The surface that this minibinder covered on its target, a bacterial DUF6883 domain-containing protein, had two parts: a set of strands with exposed hydrophobic side chains, and a neighboring stretch of helices and loops rich in charge.

Target sequence: MKIPEDAIIADDKLTKYLLIHRPEDDKSKFLGLAGFDVSCADSLRDELRALAARVDAVEDGVNSQGTYYLVRGAITGPNGRSLKVVTVWIHLQADGSYRFVTLKPDKSRQP

Starting binder, 63 residues: NREERFSLYFIIILLDDAIAAIEAAIAKAGPGSPEAKKLKKILKKLEKLWQKTNKKLDKLDNQ

Structure prediction before any mutation:
């Protein structure tokens, strides 16, 4: 029902993708609204784990590589602001591990 | 394109693992060594593909 506490969140995903500024659409601009920057990788990781621990994962689909899950909710940044996110996780068939894939803004108006 | 999105998620995880492995090998070789310089070229190629893959996924999410 919930993503395990030992799910793998790759360090580079936080420091080199989510929290690094890019010239085009980048997630760092969105996360920056709550005060996340590249120095906040540990804080972001903790928020992602806390979210996954408190919110049931919803199965998004399955293929030969594994099962894909969504966890929707709010994360709170260093400046105290909350961001509504959809986090994407995979349960890998090959080794049975759970892996954080990405996050995106939750544009949904529904609970 | 649901299947394509899931394939991109999986490719991202493979690249995450490959990048972590190359970074560990660079650290083991010593960052200034000739071996590390070779591995950094590979790392740069993997990071470029990783960025391309994430960008493609973002485009699908905006459809």
């Amino acid at each position: 029902m919930k993503i395990p506490e030992d799910a793998i969140i790759a360090d580079d995903k936080l420091t080199k993708y989510l929290l690094i500024h890019r010239p085009e659409d980048d997630k760092s601009k969105f996360l920056g609204l709550a005060g996340f920057d590249v120095s906040c990788a540990d804080s972001l990781r903790d928020e992602l784990r806390a979210l996954a621990a408190r919110v049931d994962a919803v199965e998004d689909g399955v293929n030969s590589q594994g099962t894909y899950y969504l966890v929707r909710g709010a994360i709170t940044g260093p400046n105290g602001r909350s961001l509504k996110v959809v986090t994407v996780w995979i349960h890998l068939q090959a080794d049975g591990s759970y892996r954080f894939v990405t996050l995106k803004p939750d544009k949904s108006r529904q609970p | 394109n649901r299947e394509e999105r899931f394939s991109l998620y999986f490719i991202i995880i493979l690249l995450d693992d490959a990048i972590a492995a190359i970074e560990a090998a660079i650290a083991k070789a010593g960052p200034g060594s000739p071996e590390a310089k070779k591995l950094k070229k590979i790392l740069k190629k993997l990071e470029k593909l990783w960025q391309k893959t994430n960008k493609k996924l973002d485009k699908l999410d905006n459809q």

The binder's first helix lay across Tyr68, Val88, Ile90 and Val101 on the target's strands, while its second ran past target Lys13, Lys16 and Tyr17. All structures and outcomes here were computed, and none was checked by experiment.

## Round 1: Y9A + K40Q + Q51K + N54D

Binder Tyr9 rested on target Tyr68, Val88 and Val101, and binder Asn54 on target Tyr17. With these changes, the predicted hold on the target loosened sharply. Ala9 no longer reached Val88, and Asp54 sat near the target's Asp25, so lost packing and charge repulsion may both have contributed.

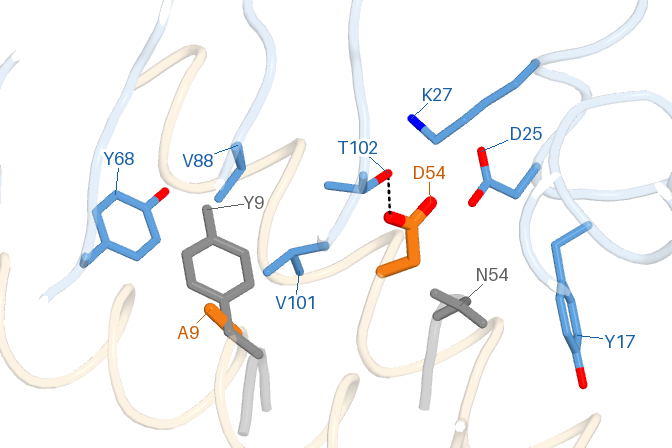
Y9A and N54D near target Tyr68, Val88 and Asp25, with old side chains gray, new ones orange and target residues blue. In every panel, a dashed line is a polar contact in that particular model; some don't hold up in repeat predictions, and the text doesn't count them.

## Round 2: R5Y + F10A + I13V + E23K

Binder Phe10 touched target Gln65 and Leu92, and binder Ile13 touched target Ile90, Arg99 and Val101. Introducing the changes lowered predicted binding. Ala10 lost Leu92, while Val13 gained it but gave up Arg99 and Val101. The smaller side chains probably covered the strands less well.

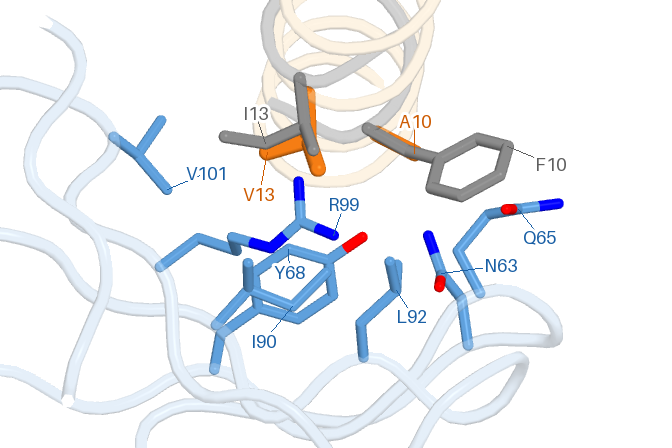
I13V and F10A beside target Gln65, Ile90, Leu92 and Val101.

## Round 3: Y9F + Q51E

Binder Tyr9 sat on the strands, while Gln51 only grazed target Lys16, Tyr17 and Arg22. In silico, the pair lowered affinity. Phe9 kept the same packing partners and Glu51 still brushed Arg22, so the contacts offered no clear explanation.

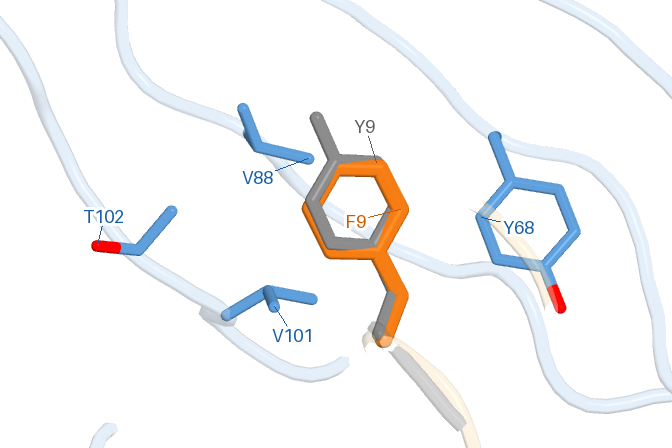
Y9F against target Tyr68, Val88 and Val101.

## Round 4: F6I + I13V + A36G + Q51K

Binder Phe6 lay against target Asp60, Gly61 and Tyr68, with binder Ile13 farther along the strands. Predicted binding came out far weaker than for the running best, still the starting design. The variant could not be placed reliably, leaving the cause open.

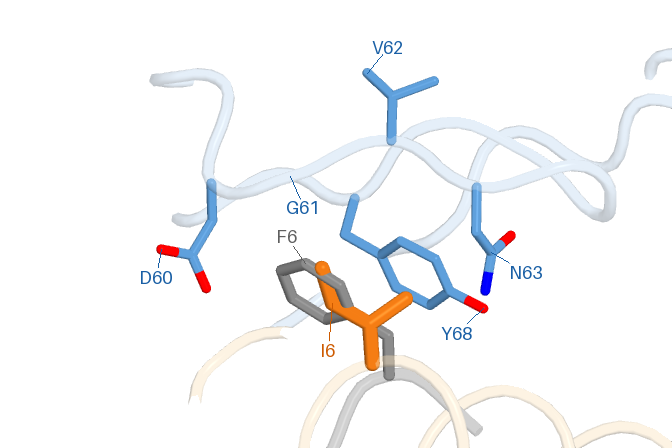
F6I beside target Asp60, Gly61 and Tyr68.

## Round 5: D16E + K55E

Binder Asp16 touched target Ala10 and formed a salt bridge with Lys13, while binder Lys55 paired with target Glu24. With these changes, the predicted hold tightened greatly, and both were carried forward in the new running best.

Glu55 formed a salt bridge with target Arg22 and a backbone hydrogen bond to Tyr17. Glu16 stayed on Ala10 but released Lys13, which now hydrogen-bonded to binder Asn54. Asn54 also gained a backbone bond to Tyr17. This network plausibly seated the second helix better, though neither change was tested alone.

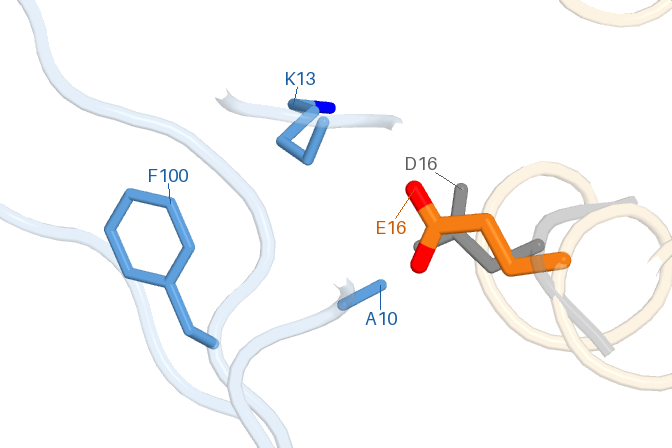
D16E near target Ala10, Lys13 and Phe100.

## Round 6: F10L + I13D + I19H + E47D

Binder Phe10 and Ile13 covered target Leu92 and Val101, and binder Glu47 paired with target Lys16. Introducing the changes cut predicted binding severely. No dependable pose emerged, but Asp13 was a suspect, since pulling a charge out of water onto a hydrophobic patch is costly.

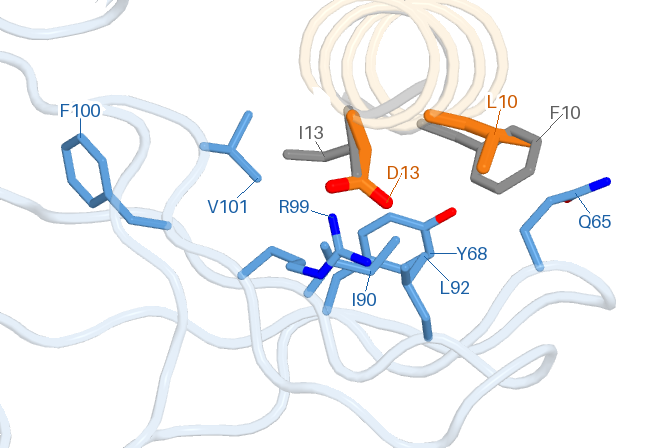
I13D and F10L laid onto the earlier design's pose, near target Leu92, Arg99 and Val101.

## Round 7: R2L + N54T

Binder Arg2 paired with target Asp60, and binder Asn54 bonded to target Lys13 and Tyr17. Computed affinity fell steeply. Leu2 made no lasting contact, and Thr54 traded both hydrogen bonds for one to target Arg22. Losing either polar anchor could have been responsible.

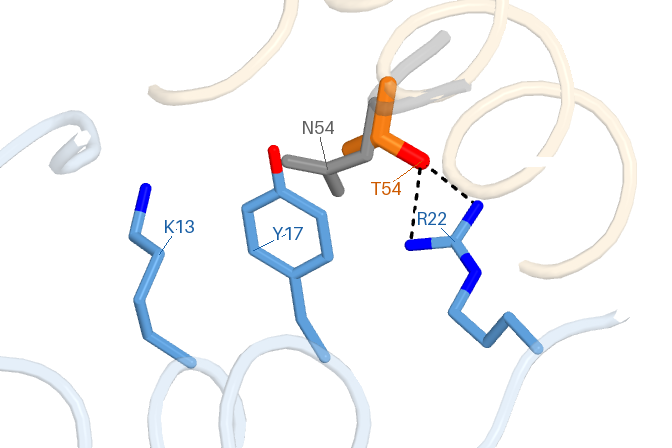
N54T among target Lys13, Tyr17 and Arg22.

## Round 8: D17F + L57M + D61N + N62I

Binder Asp17 and Asp61 formed salt bridges with target Arg99 and Lys104, and binder Asn62 bonded to target Asp25. Modelled binding came out weaker than for the running best. Those links vanished, as did binder Asn54's hydrogen bonds. New packing by Phe17 on target Leu92 and Met57 on target Tyr17 apparently could not compensate.

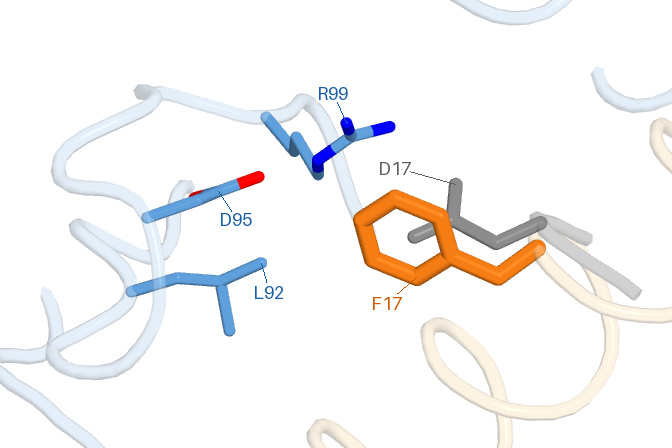
D17F beside target Leu92, Asp95 and Arg99.

## Round 9: F6Y + F10A + Q51F + D61P

Binder Phe6 and Phe10 lay along the strands, Gln51 now bonded to target Lys16 and Arg22, and Asp61 paired with target Lys104. The predicted hold became much looser. Tyr6 added hydrogen bonds, but Phe51 made none, Ala10 lost target Leu92 and Pro61 lost Lys104. The losses seemingly outweighed the gain.

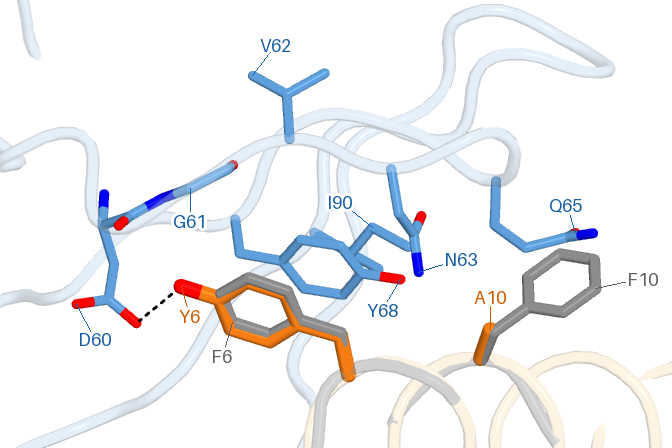
F6Y and F10A near target Asp60, Gly61, Gln65 and Tyr68.

## Round 10: Y9H + E23A + Q51N + E55M

Binder Tyr9 sat on the strands, while binder Gln51 and Glu55 both engaged target Arg22. Introducing the changes reduced predicted binding. His9 kept tyrosine's partners, but Met55 merely skimmed Arg22 and binder Asn54 lost its hydrogen bonds, suggesting a weakened polar network.

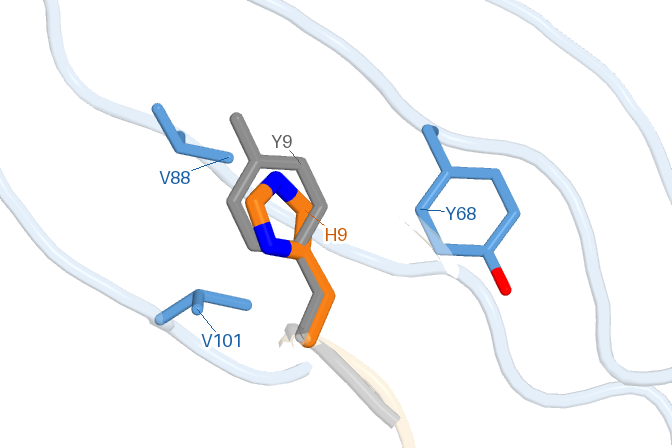
Y9H against target Tyr68, Val88 and Val101.

## Round 11: I13V + E16D + Q51K + D61Y

The old residues met target Val101, Ala10, Arg22 and Lys104, respectively. In silico, affinity dropped sharply. Val13 fell short of Val101, Lys51 put a positive charge beside Arg22, and Tyr61 could form no salt bridge. Asp16 also reclaimed target Lys13 as binder Asn54 lost it. Any of these might have hurt.

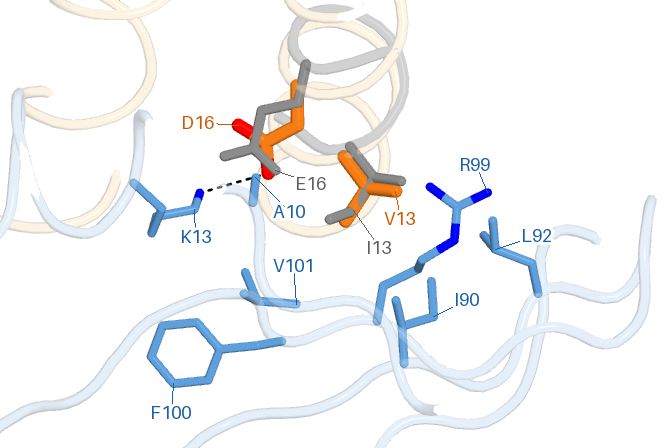
I13V and E16D near target Ala10, Lys13, Arg99 and Val101.

## Round 12: F6V + I19N + N54Y + D61Y

Binder Phe6 covered target Asp60, Gly61 and Tyr68, while binder Asn54 and Asp61 engaged target Tyr17 and Lys104. Predicted binding came out far below the running best. Val6 reached only Tyr68, Tyr54 lost the backbone bond to Tyr17 despite gaining one to target Val101, and Tyr61 lost the salt bridge. The damage was perhaps spread over both helices.

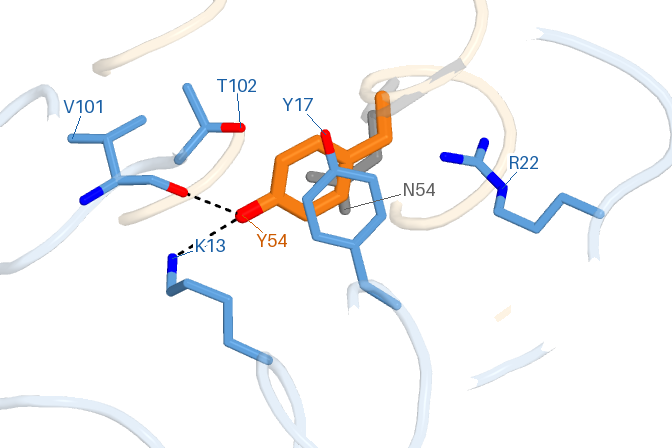
N54Y among target Lys13, Tyr17 and Val101.

## Round 13: Y9D + F10Y + E16V + Q51N

Binder Tyr9 and Phe10 spanned the hydrophobic patch, including target Val88 and Leu92. With these changes, the modelled hold slackened greatly. The pose was too uncertain to read, though a charged Asp9 probably suited that patch poorly.

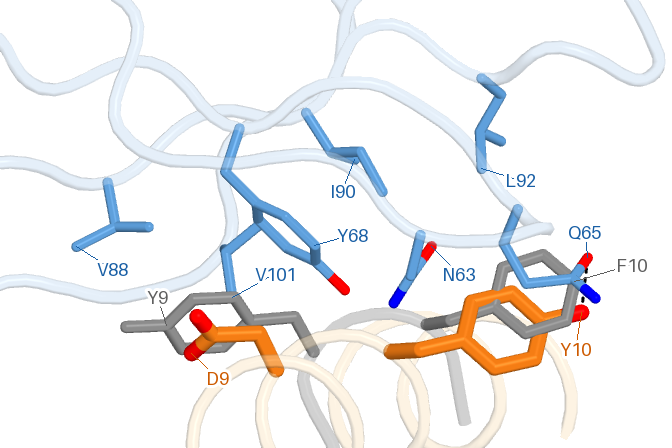
F10Y and Y9D near target Tyr68, Val88, Leu92 and Val101.

## Round 14: Y9E + A20G + N54D + D61F

Binder Tyr9, Asn54 and Asp61 leaned on target Tyr68, Tyr17 and Lys104, respectively. Introducing the changes lowered predicted binding by a wide margin. Glu9 kept its packing but approached target Asp60, Asp54 again neighbored target Asp25, and Phe61 gave up the salt bridge. Repulsion between acids likely played a part.

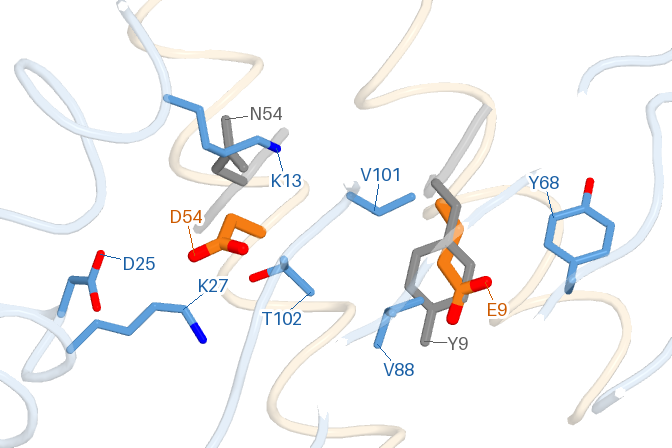
Y9E and N54D near target Asp25, Tyr68, Val88 and Val101.

## Round 15: Y9D + N62S

Binder Tyr9 touched target Tyr68, Val88 and Val101, and binder Asn62 bonded to target Asp25. Computed affinity was much lower. Asp9 hydrogen-bonded to Tyr68 but lost Val88, and Ser62 let go of Asp25. Binder Phe6 and Ile13 also shed contacts, hinting that the short acid unsettled the first helix.

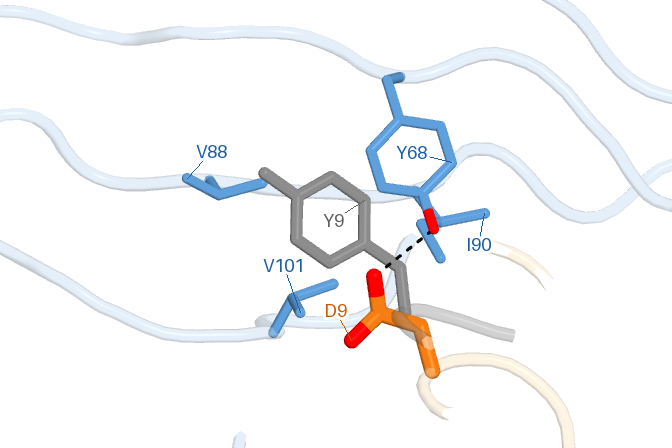
Y9D against target Tyr68, Val88, Ile90 and Val101.

## Round 16: I12W + D17E + W50K + E55Q

Binder Trp50 nestled against target Asp12, Lys13, Lys16 and Tyr17, while binder Asp17 and Glu55 paired with target arginines. Predicted binding came out far weaker than for the running best, with no trustworthy placement. Swapping a broad ring for a positive charge among lysines was one plausible cause.

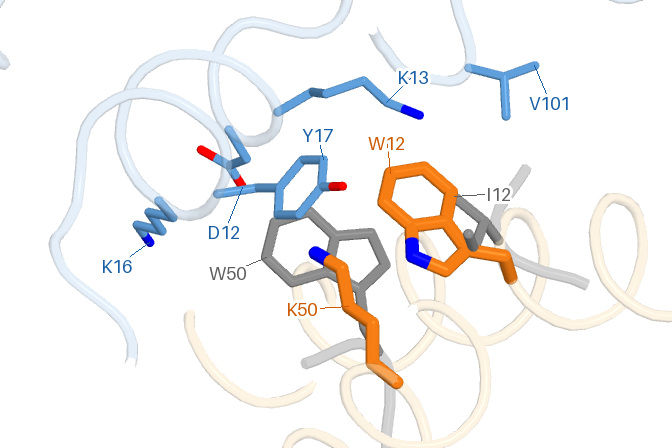
W50K and I12W near target Asp12, Lys13, Lys16 and Tyr17.

## Round 17: N54V + E55D

Binder Asn54 bonded to target Lys13 and Tyr17, and binder Glu55 to target Tyr17 and Arg22. The predicted hold loosened markedly. Val54 still touched Tyr17 and Asp55 kept the salt bridge, but the hydrogen bonds to Lys13 and Tyr17 disappeared, along with packing against Arg22. Keeping the charge was apparently not enough.

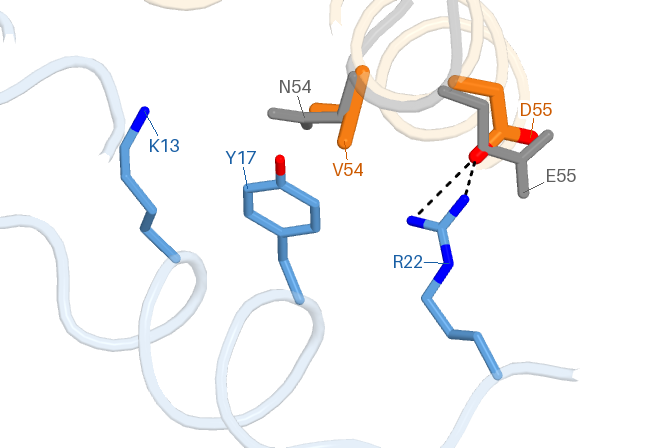
N54V and E55D among target Lys13, Tyr17 and Arg22.

## Round 18: R2K + F6H + Y9Q + K38R

Binder Arg2 and Phe6 met target Asp60, binder Tyr9 lay on the strands, and binder Lys38 had no regular partner. Introducing the changes raised predicted binding, and all were kept. Lys2 preserved the links to Asp60, and His6 added a hydrogen bond to it while staying against target Gly61 and Tyr68. Gln9 retained tyrosine's packing partners, and binder Phe10 reached target Ile90. Extra polar bonding with little loss of packing may explain the gain, but no single change could be credited.

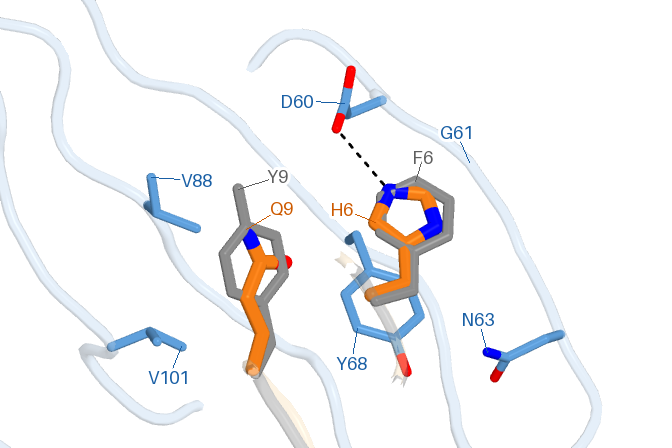
F6H and Y9Q near target Asp60, Gly61, Tyr68 and Val88.

## What this target wants

The best design overall carried R2K + F6H + Y9Q + D16E + K38R + K55E and was predicted to bind far better than the start.

Final binder: NKEERHSLQFIIILLEDAIAAIEAAIAKAGPGSPEAKRLKKILKKLEKLWQKTNEKLDKLDNQ

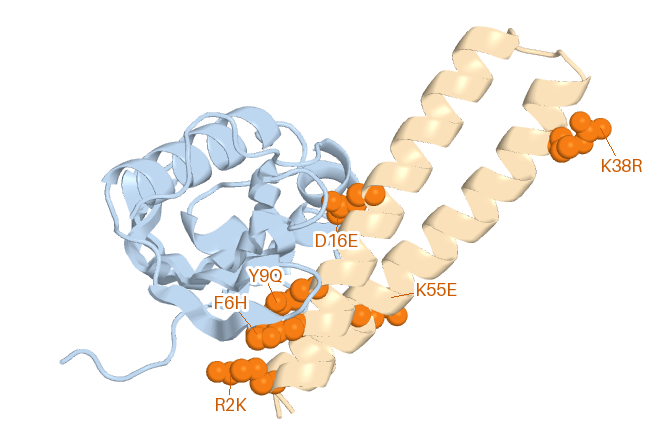
The final complex, with the target pale blue, the binder pale orange and side chains that differ from the start as orange spheres.

Because changes always came in groups, these preferences are inferences. On the binder's first helix, the predictions favored a positive residue at 2 for target Asp60, a ring at 6, and bulky hydrophobic residues at 10 and 13 over target Ile90, Leu92 and Val101. Position 9 accommodated tyrosine or glutamine, both neutral, polar-tipped and long enough to reach target Val88. An aspartate at 17 matched target Arg99.

On the second helix, they favored Trp50 for packing, with Gln51, Asn54 and Glu55 bonding to the target's Lys13, Tyr17 and Arg22, an arrangement that appeared alongside binder Glu16. Acids at binder positions 47, 58 and 61 met target Lys16, Lys27 and Lys104.

The predictions disfavored designs with acids at binder positions 9, 13 or 54, lysine at 50 or 51, or small side chains over the strands. Every design that replaced Asn54 or Asp61 also fell behind.